Biochemist: A loop tyrosine stands out at this site on the target, a YdhG-like domain-containing protein from Mucilaginibacter.

The target's sequence is: MRTPKNVEEYYSWFPQEAQDAMDDVKRTIYEVMPDAEESISYAIPTYKYKGLLAHFAAYEKHIGLYPGSEAIVVFAEDIAANKFKSAKGSIQFPLNKPMPLDLVRKIVEYRLQENLKAPKKSK

The starting 69-residue minibinder is: EEEEEEELDEETLDALVDIAVDMAEANGISMEEYLKAGNVEELVALLSNFMSEEEAEAVLEHYAAEQAQ

Predicted starting complex, target first:
Amino acid sequence: MRTPKNVEEYYSWFPQEAQDAMDDVKRTIYEVMPDAEESISYAIPTYKYKGLLAHFAAYEKHIGLYPGSEAIVVFAEDIAANKFKSAKGSIQFPLNKPMPLDLVRKIVEYRLQENLKAPKKSK
Amino acid sequence: EEEEEEELDEETLDALVDIAVDMAEANGISMEEYLKAGNVEELVALLSNFMSEEEAEAVLEHYAAEQAQ
């Protein structure tokens, strides 16, 4: 198992379809918070602003989003209505369908507002 | 009787467990099957490739507790 040096290297490991999907998700994060901090954590792209906004990863047939378990609970009805697979801390977006950017935006907006209310110190 | 315990918060652990499960699966490894087989040391070693050993142990403890419920 390998850890990329940065998000650009991570993208290069995957087919164009996955790269385009990840770019859609990334663009949406920056639309919500232009000053989001990009890094690699746990070998995957990670975005923070005064706390976690989201991690995401590409897999063979889907993009995984990891926005913290509270966000999964808050948006559980939207997740179920769209029939996305999810777990306690994750949501899966199939690559054979358009990325659900309105849902991604709502999730990241939720994370941002929670971080602004109780910011975790960036050290 | 100190009630203080230093650990990752539960929201973070929930996300890390799912990252670990998903990345193991992408490498052909079922965390559920490995845990049932008692292969805890192998799982810690696997997870330590992309998180700290302390994080890996916490993730596995959290995952195991969820499986026991």

What meets that tyrosine?

Structural biologist: That is target Tyr42, met by binder Leu16, Phe50, Met51 and Glu55. Every structure and binding outcome here comes from computation, not experiment. Each mutant is made from, and compared with, the parent sequence, meaning the best design so far.

Biochemist: True or false: Leu16Phe + Asn27Glu binds less tightly than the parent sequence.

Structural biologist: True, predicted binding is far weaker. In helix 1, Phe16 still meets target Tyr42, and Glu27 still meets target Met1, so the contacts don't explain the drop.

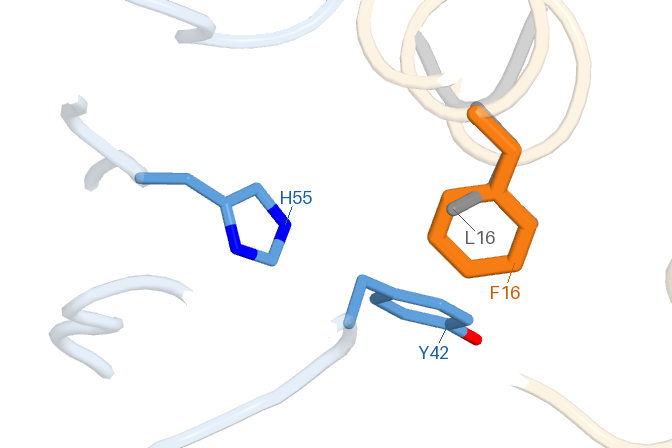
Leu16Phe near target Tyr42 and His55, with the old side chain gray, the new one orange and target residues blue. These views use one predicted model apiece and draw its polar contacts as dashes; some don't hold up in repeat predictions, and the text doesn't count them.

Biochemist: If the parent sequence acquires Asp18Lys + Phe50Leu, which way does binding move?

Structural biologist: Sharply downward, most likely. Asp18, in helix 1, hydrogen-bonds to the backbone of target Lys88, Gly89 and Ser90, while Phe50, in helix 3, rests against target Met1 and Tyr42. The mutant can't be placed reliably, but lysine plausibly mismatches a loop that accommodates a carboxylate.

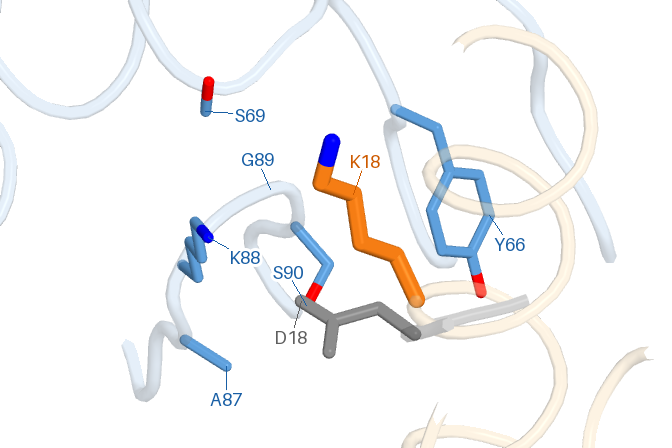
Asp18Lys with target Lys88, Gly89 and Ser90.

Biochemist: Is binding better after Asp18Tyr + Met23Ile?

Structural biologist: No, it's predicted to be worse. Tyr18 lies against that target loop without aspartate's hydrogen bonds, and Ile23, in helix 1, gives up methionine's contact with target Met1. Either loss could matter.

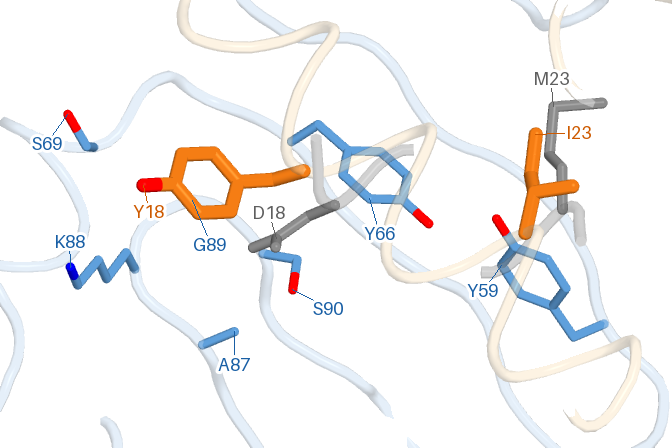
Asp18Tyr + Met23Ile with target Tyr59, Lys88 and Gly89.

Biochemist: Would switching to Asp14Lys + Ala15Ser improve our hit?

Structural biologist: No, it's a large predicted setback, with no dependable bound structure. In the parent's helix 1, Asp14 forms a salt bridge with target Lys88 and hydrogen-bonds to target Ser69, while Ala15 only grazes the surface. Lysine facing lysine may repel.

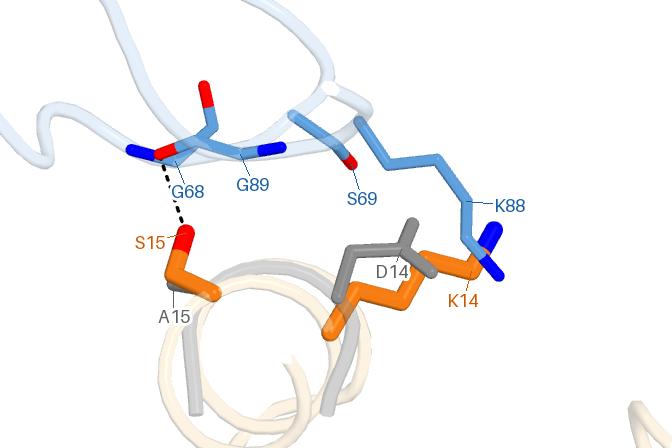
Asp14Lys + Ala15Ser with target Gly68, Ser69 and Lys88.

Biochemist: Does Ala15Leu + Met51Leu hurt binding?

Structural biologist: No, computed binding is essentially unchanged. Leu15 reaches target His55 as binder Ile19 loses it, perhaps an even trade. Leu51, in a loop, keeps methionine's contact with target Tyr42. The parent sequence stays.

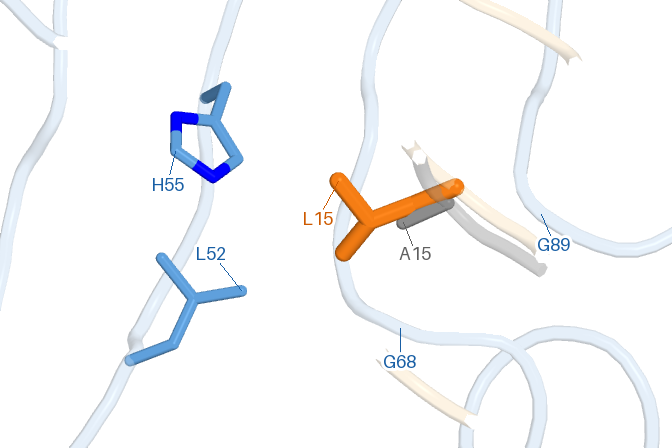
Ala15Leu with target Leu52 and His55.

Biochemist: True or false: Glu11Lys + Asp18Ser binds less tightly.

Structural biologist: True, as modelled. Lys11, in helix 1, removes a like-charge pairing with target Glu70, but also a salt bridge to target Arg111. Ser18 hydrogen-bonds only to target Gly89, probably a poor substitute for aspartate's network.

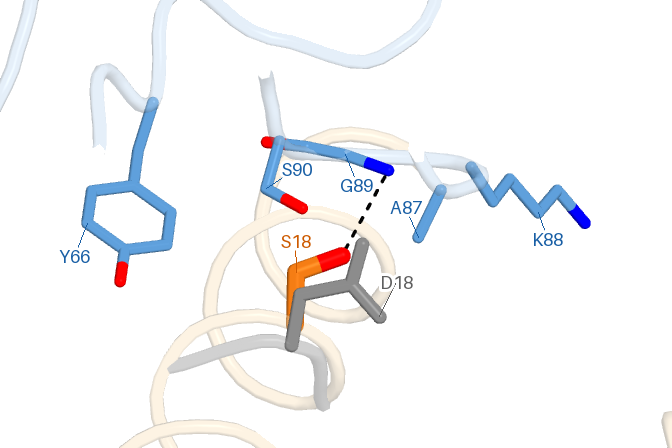
Asp18Ser with target Tyr66, Gly89 and Ser90.

Biochemist: Suppose the parent sequence gains Met23Leu + Leu46Phe. Where does binding go?

Structural biologist: Upward, the prediction says. Position 23 and helix 3's position 46 touch target Met1 before and after. The new pair may fit that flexible, nonpolar side chain more snugly, though neither earns credit alone. Both mutations carry forward.

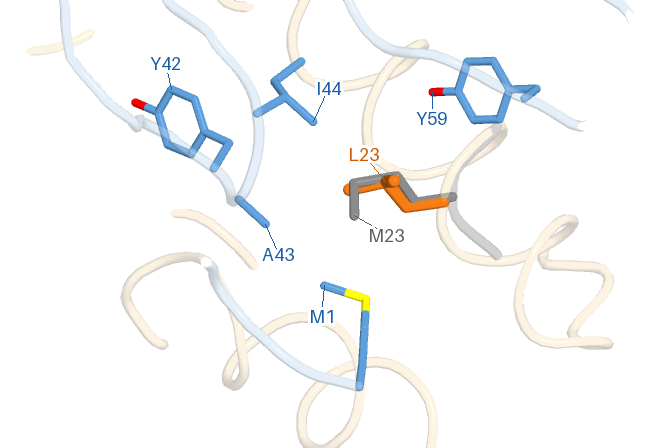
Met23Leu with target Met1, Ile44 and Tyr59.

Biochemist: Is binding better after Leu16Met + Asn27Arg, or not?

Structural biologist: It's worse in the model. Met16 stays on target Tyr42, but Arg27 leaves target Met1 and merely brushes target Arg2. Binder Phe46 and Phe50 also lose Met1, suggesting a loosened hydrophobic cluster.

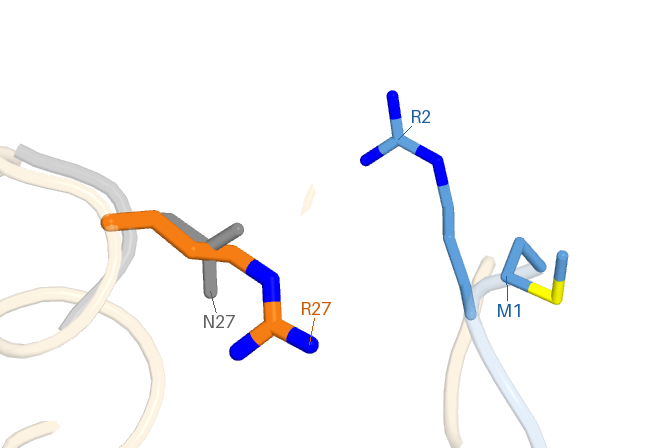
Asn27Arg with target Met1 and Arg2.

Biochemist: Would Asp14Gln + Ile19Leu be an improvement?

Structural biologist: No, a major computed setback. Neutral Gln14 loses the salt bridge to target Lys88 and the hydrogen bond to target Ser69. Leu19, in helix 1, keeps target Ile44 and Tyr66 but exchanges His55 for Tyr42. Both charge and shape may contribute.

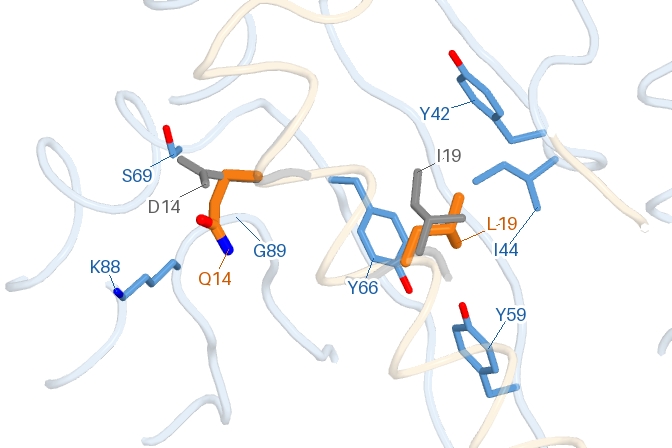
Asp14Gln + Ile19Leu with target Ile44, Tyr66, Ser69 and Lys88.

Biochemist: Does Leu16Val + Met51Gln hurt?

Structural biologist: No, expected binding stays about level. Both positions still touch target Tyr42, although binder Glu55 lets go of it. They seem to tolerate some variety, but neither mutation is kept.

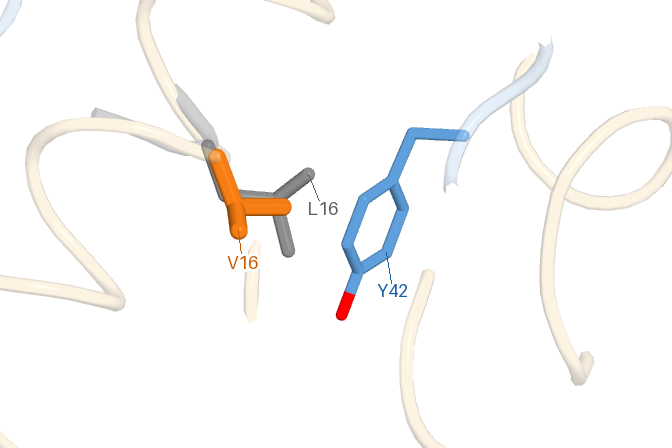
Leu16Val with target Tyr42.

Biochemist: True or false: Asp14Met + Asp18Gly weakens binding.

Structural biologist: True, and the predicted loss is large. Met14 touches target Lys88 but cannot pair with its charge. Gly18 loses the hydrogen bonds to target Gly89 and Ser90, and may also destabilize the helix.

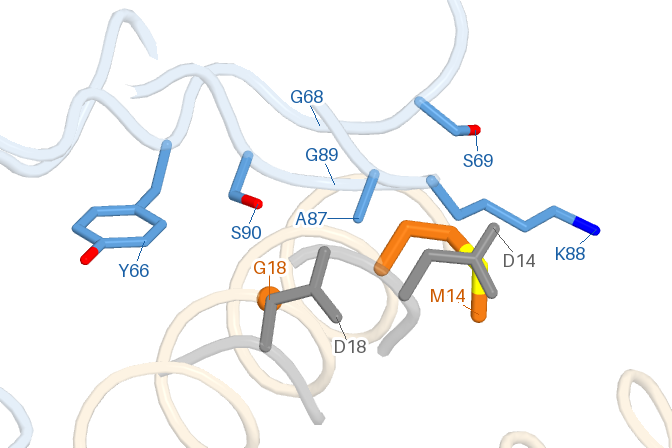
Asp14Met + Asp18Gly with target Ser69, Lys88, Gly89 and Ser90.

Biochemist: With Phe50Ile + Glu66Asp, which way would binding move?

Structural biologist: Probably nowhere; the prediction is flat. Ile50 keeps target Met1, Tyr42 and Ala43, and binder Asp66, in helix 4, preserves the salt bridge to target Lys88. Similar chemistry apparently suffices, and the parent sequence stands.

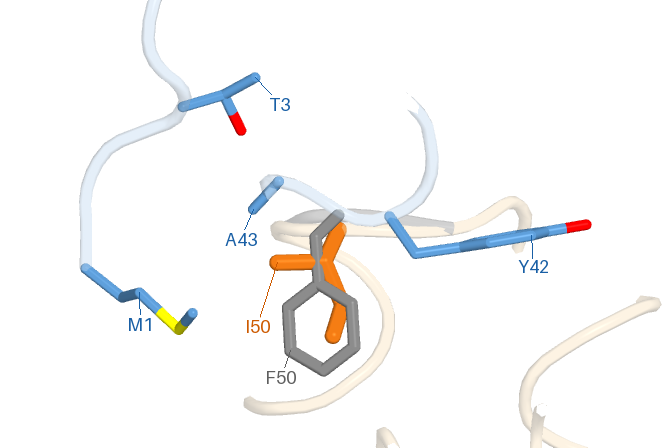
Phe50Ile with target Met1, Tyr42 and Ala43.

Biochemist: Is binding better after Ile19Leu + Phe50His?

Structural biologist: No, it's modelled as far worse. Leu19 again loses target His55, and the more polar His50 retains target Ala43 but drops Met1 and Tyr42. Isoleucine's branching may matter at 19, though no mutant isolates it.

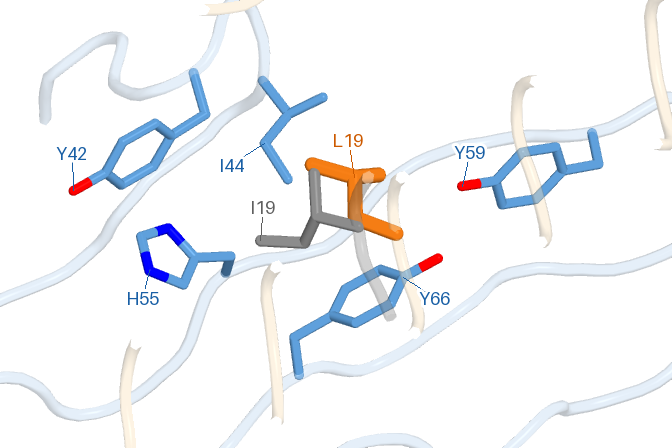
Ile19Leu with target Ile44, His55 and Tyr66.

Biochemist: Would adopting Glu4Ser + Ala15Ile improve our hit?

Structural biologist: Yes, a predicted improvement. Ile15 settles against target Gly68, which alanine hardly reaches, plausibly filling space over the glycine. Position 4, in the binder's opening loop, goes from skimming target Lys121 and Lys123 to no lasting contact. Both mutations join the parent sequence.

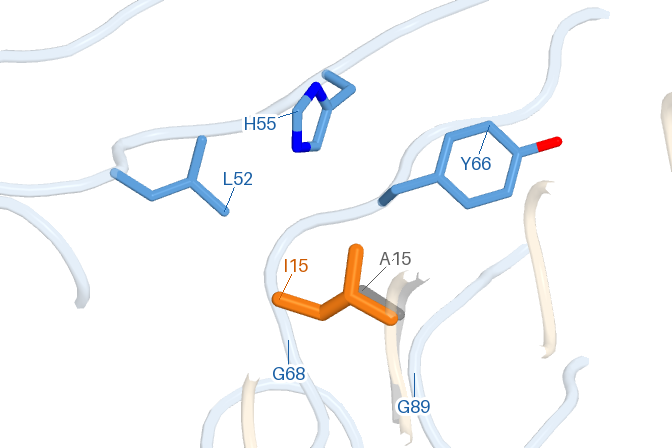
Ala15Ile with target His55, Tyr66 and Gly68.

Biochemist: Does Asp22Pro + Phe50Tyr hurt binding?

Structural biologist: Yes, badly, by the computation. Pro22 loses aspartate's hydrogen bond to target Tyr66 and may distort helix 1, where Leu23 and Ala26 both leave target Tyr59. Tyr50 gains a hydrogen bond to target Met1's backbone but loses Tyr42.

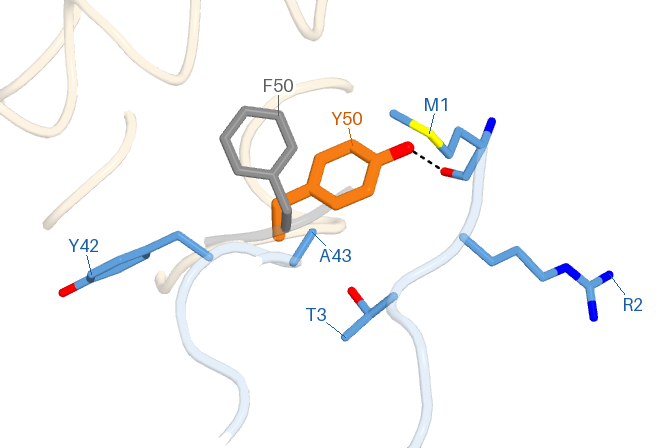
Phe50Tyr with target Met1, Arg2, Tyr42 and Ala43.

Biochemist: True or false: Glu55Val + Glu66Leu binds less tightly.

Structural biologist: True, predicted binding falls. In helix 4, Glu55 hydrogen-bonds to target Tyr42 and Glu66 pairs with target Lys88. The nonpolar replacements can do neither and scarcely reach those partners, which probably explains it.

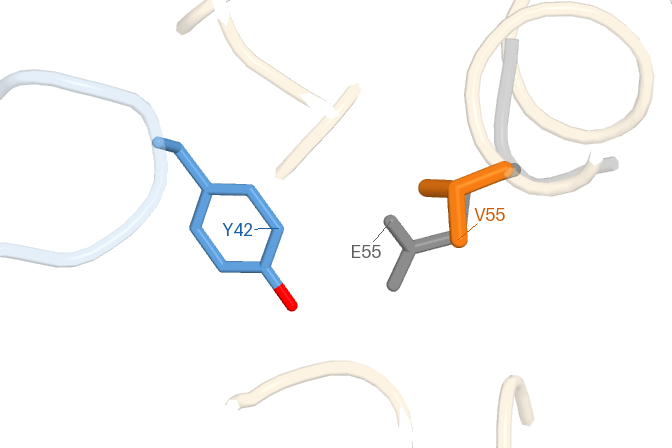
Glu55Val with target Tyr42.

Biochemist: If the parent sequence takes on Glu11Lys + Asn49Ser, where does binding head?

Structural biologist: Upward, as predicted. Lys11 gives up target Arg111 but turns likely repulsion from target Glu70 into a salt bridge. Ser49, in helix 3, hydrogen-bonds to the backbone of target Met1, which asparagine only grazes. Both are kept, and the earlier Glu11Lys + Asp18Ser loss now looks more attributable to Ser18.

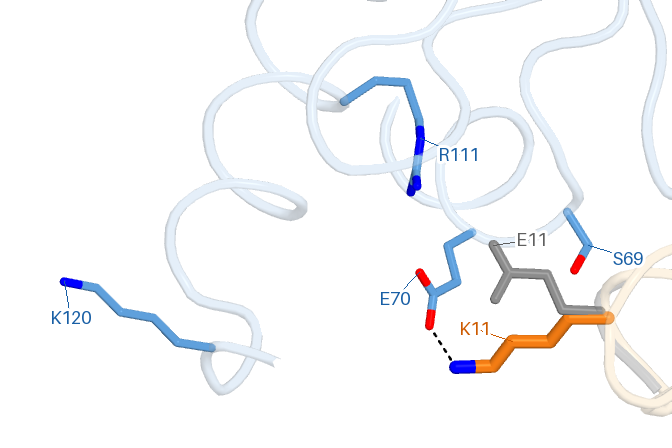
Glu11Lys with target Glu70 and Arg111.

Biochemist: Is binding better after Leu23Phe + Met51Asp?

Structural biologist: No, it's expected to be much worse. Leu23 contacts target Met1, Ile44 and Tyr59, whereas Phe23 keeps only Met1, which binder Phe46 loses. Asp51 largely leaves target Tyr42. Excess bulk and misplaced charge are both plausible causes.

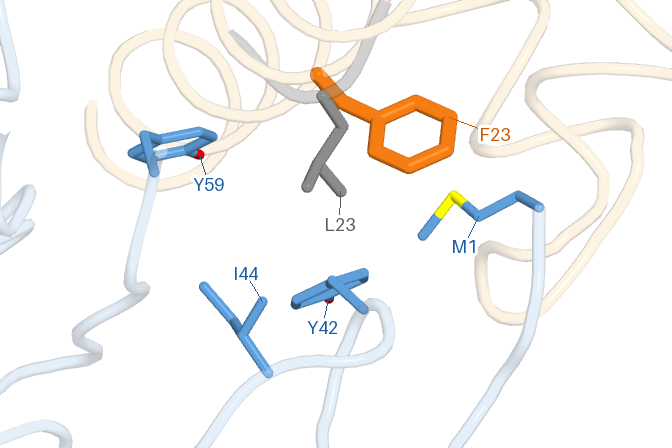
Leu23Phe with target Met1, Ile44 and Tyr59.

Biochemist: Which design comes out best?

Structural biologist: The one carrying Glu4Ser + Glu11Lys + Ala15Ile + Met23Leu + Leu46Phe + Asn49Ser. It is predicted to bind far better than the start, with a confidently modelled interface.

Its sequence is: EEESEEELDEKTLDILVDIAVDLAEANGISMEEYLKAGNVEELVAFLSSFMSEEEAEAVLEHYAAEQAQ

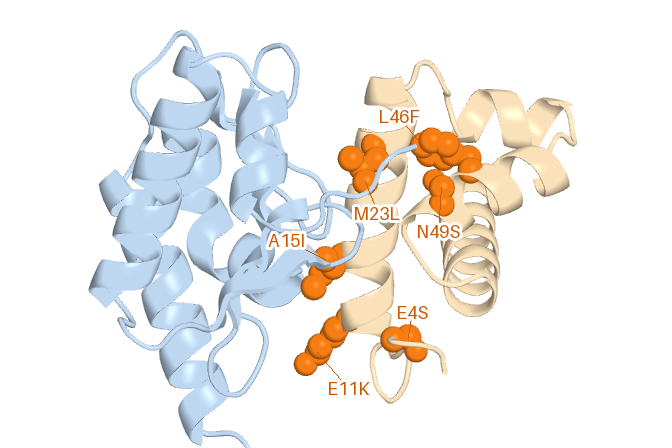
The final complex, with the target pale blue, the binder pale orange and side chains that differ from the start as orange spheres.

Biochemist: So what does this target want from a binder?

Structural biologist: The mutations come in pairs, so individual preferences are inferences. Along binder helix 1, the predictions favor Asp18 for the target's Lys88 to Ser90 loop, Asp14 for target Lys88, Asp22 for target Tyr66, and lysine at 11 opposite target Glu70. Between them, they favor branched aliphatic side chains: Ile15 over target Gly68, Ile19 against target Ile44, His55 and Tyr66, and Leu23 spanning target Met1, Ile44 and Tyr59.

Around target Met1 and Tyr42, they favor hydrophobic binder residues at 46 and 50, with hydrogen bonds from Ser49 and Glu55. Binder positions 16 and 51 allow some variation. The predictions argue against replacing Asp14 or Asp18, and against stripping helix 4 of its contacting acids. Leucine at 19, proline at 22, phenylalanine at 16 or 23, polar rings at 50 and aspartate at 51 also look best avoided.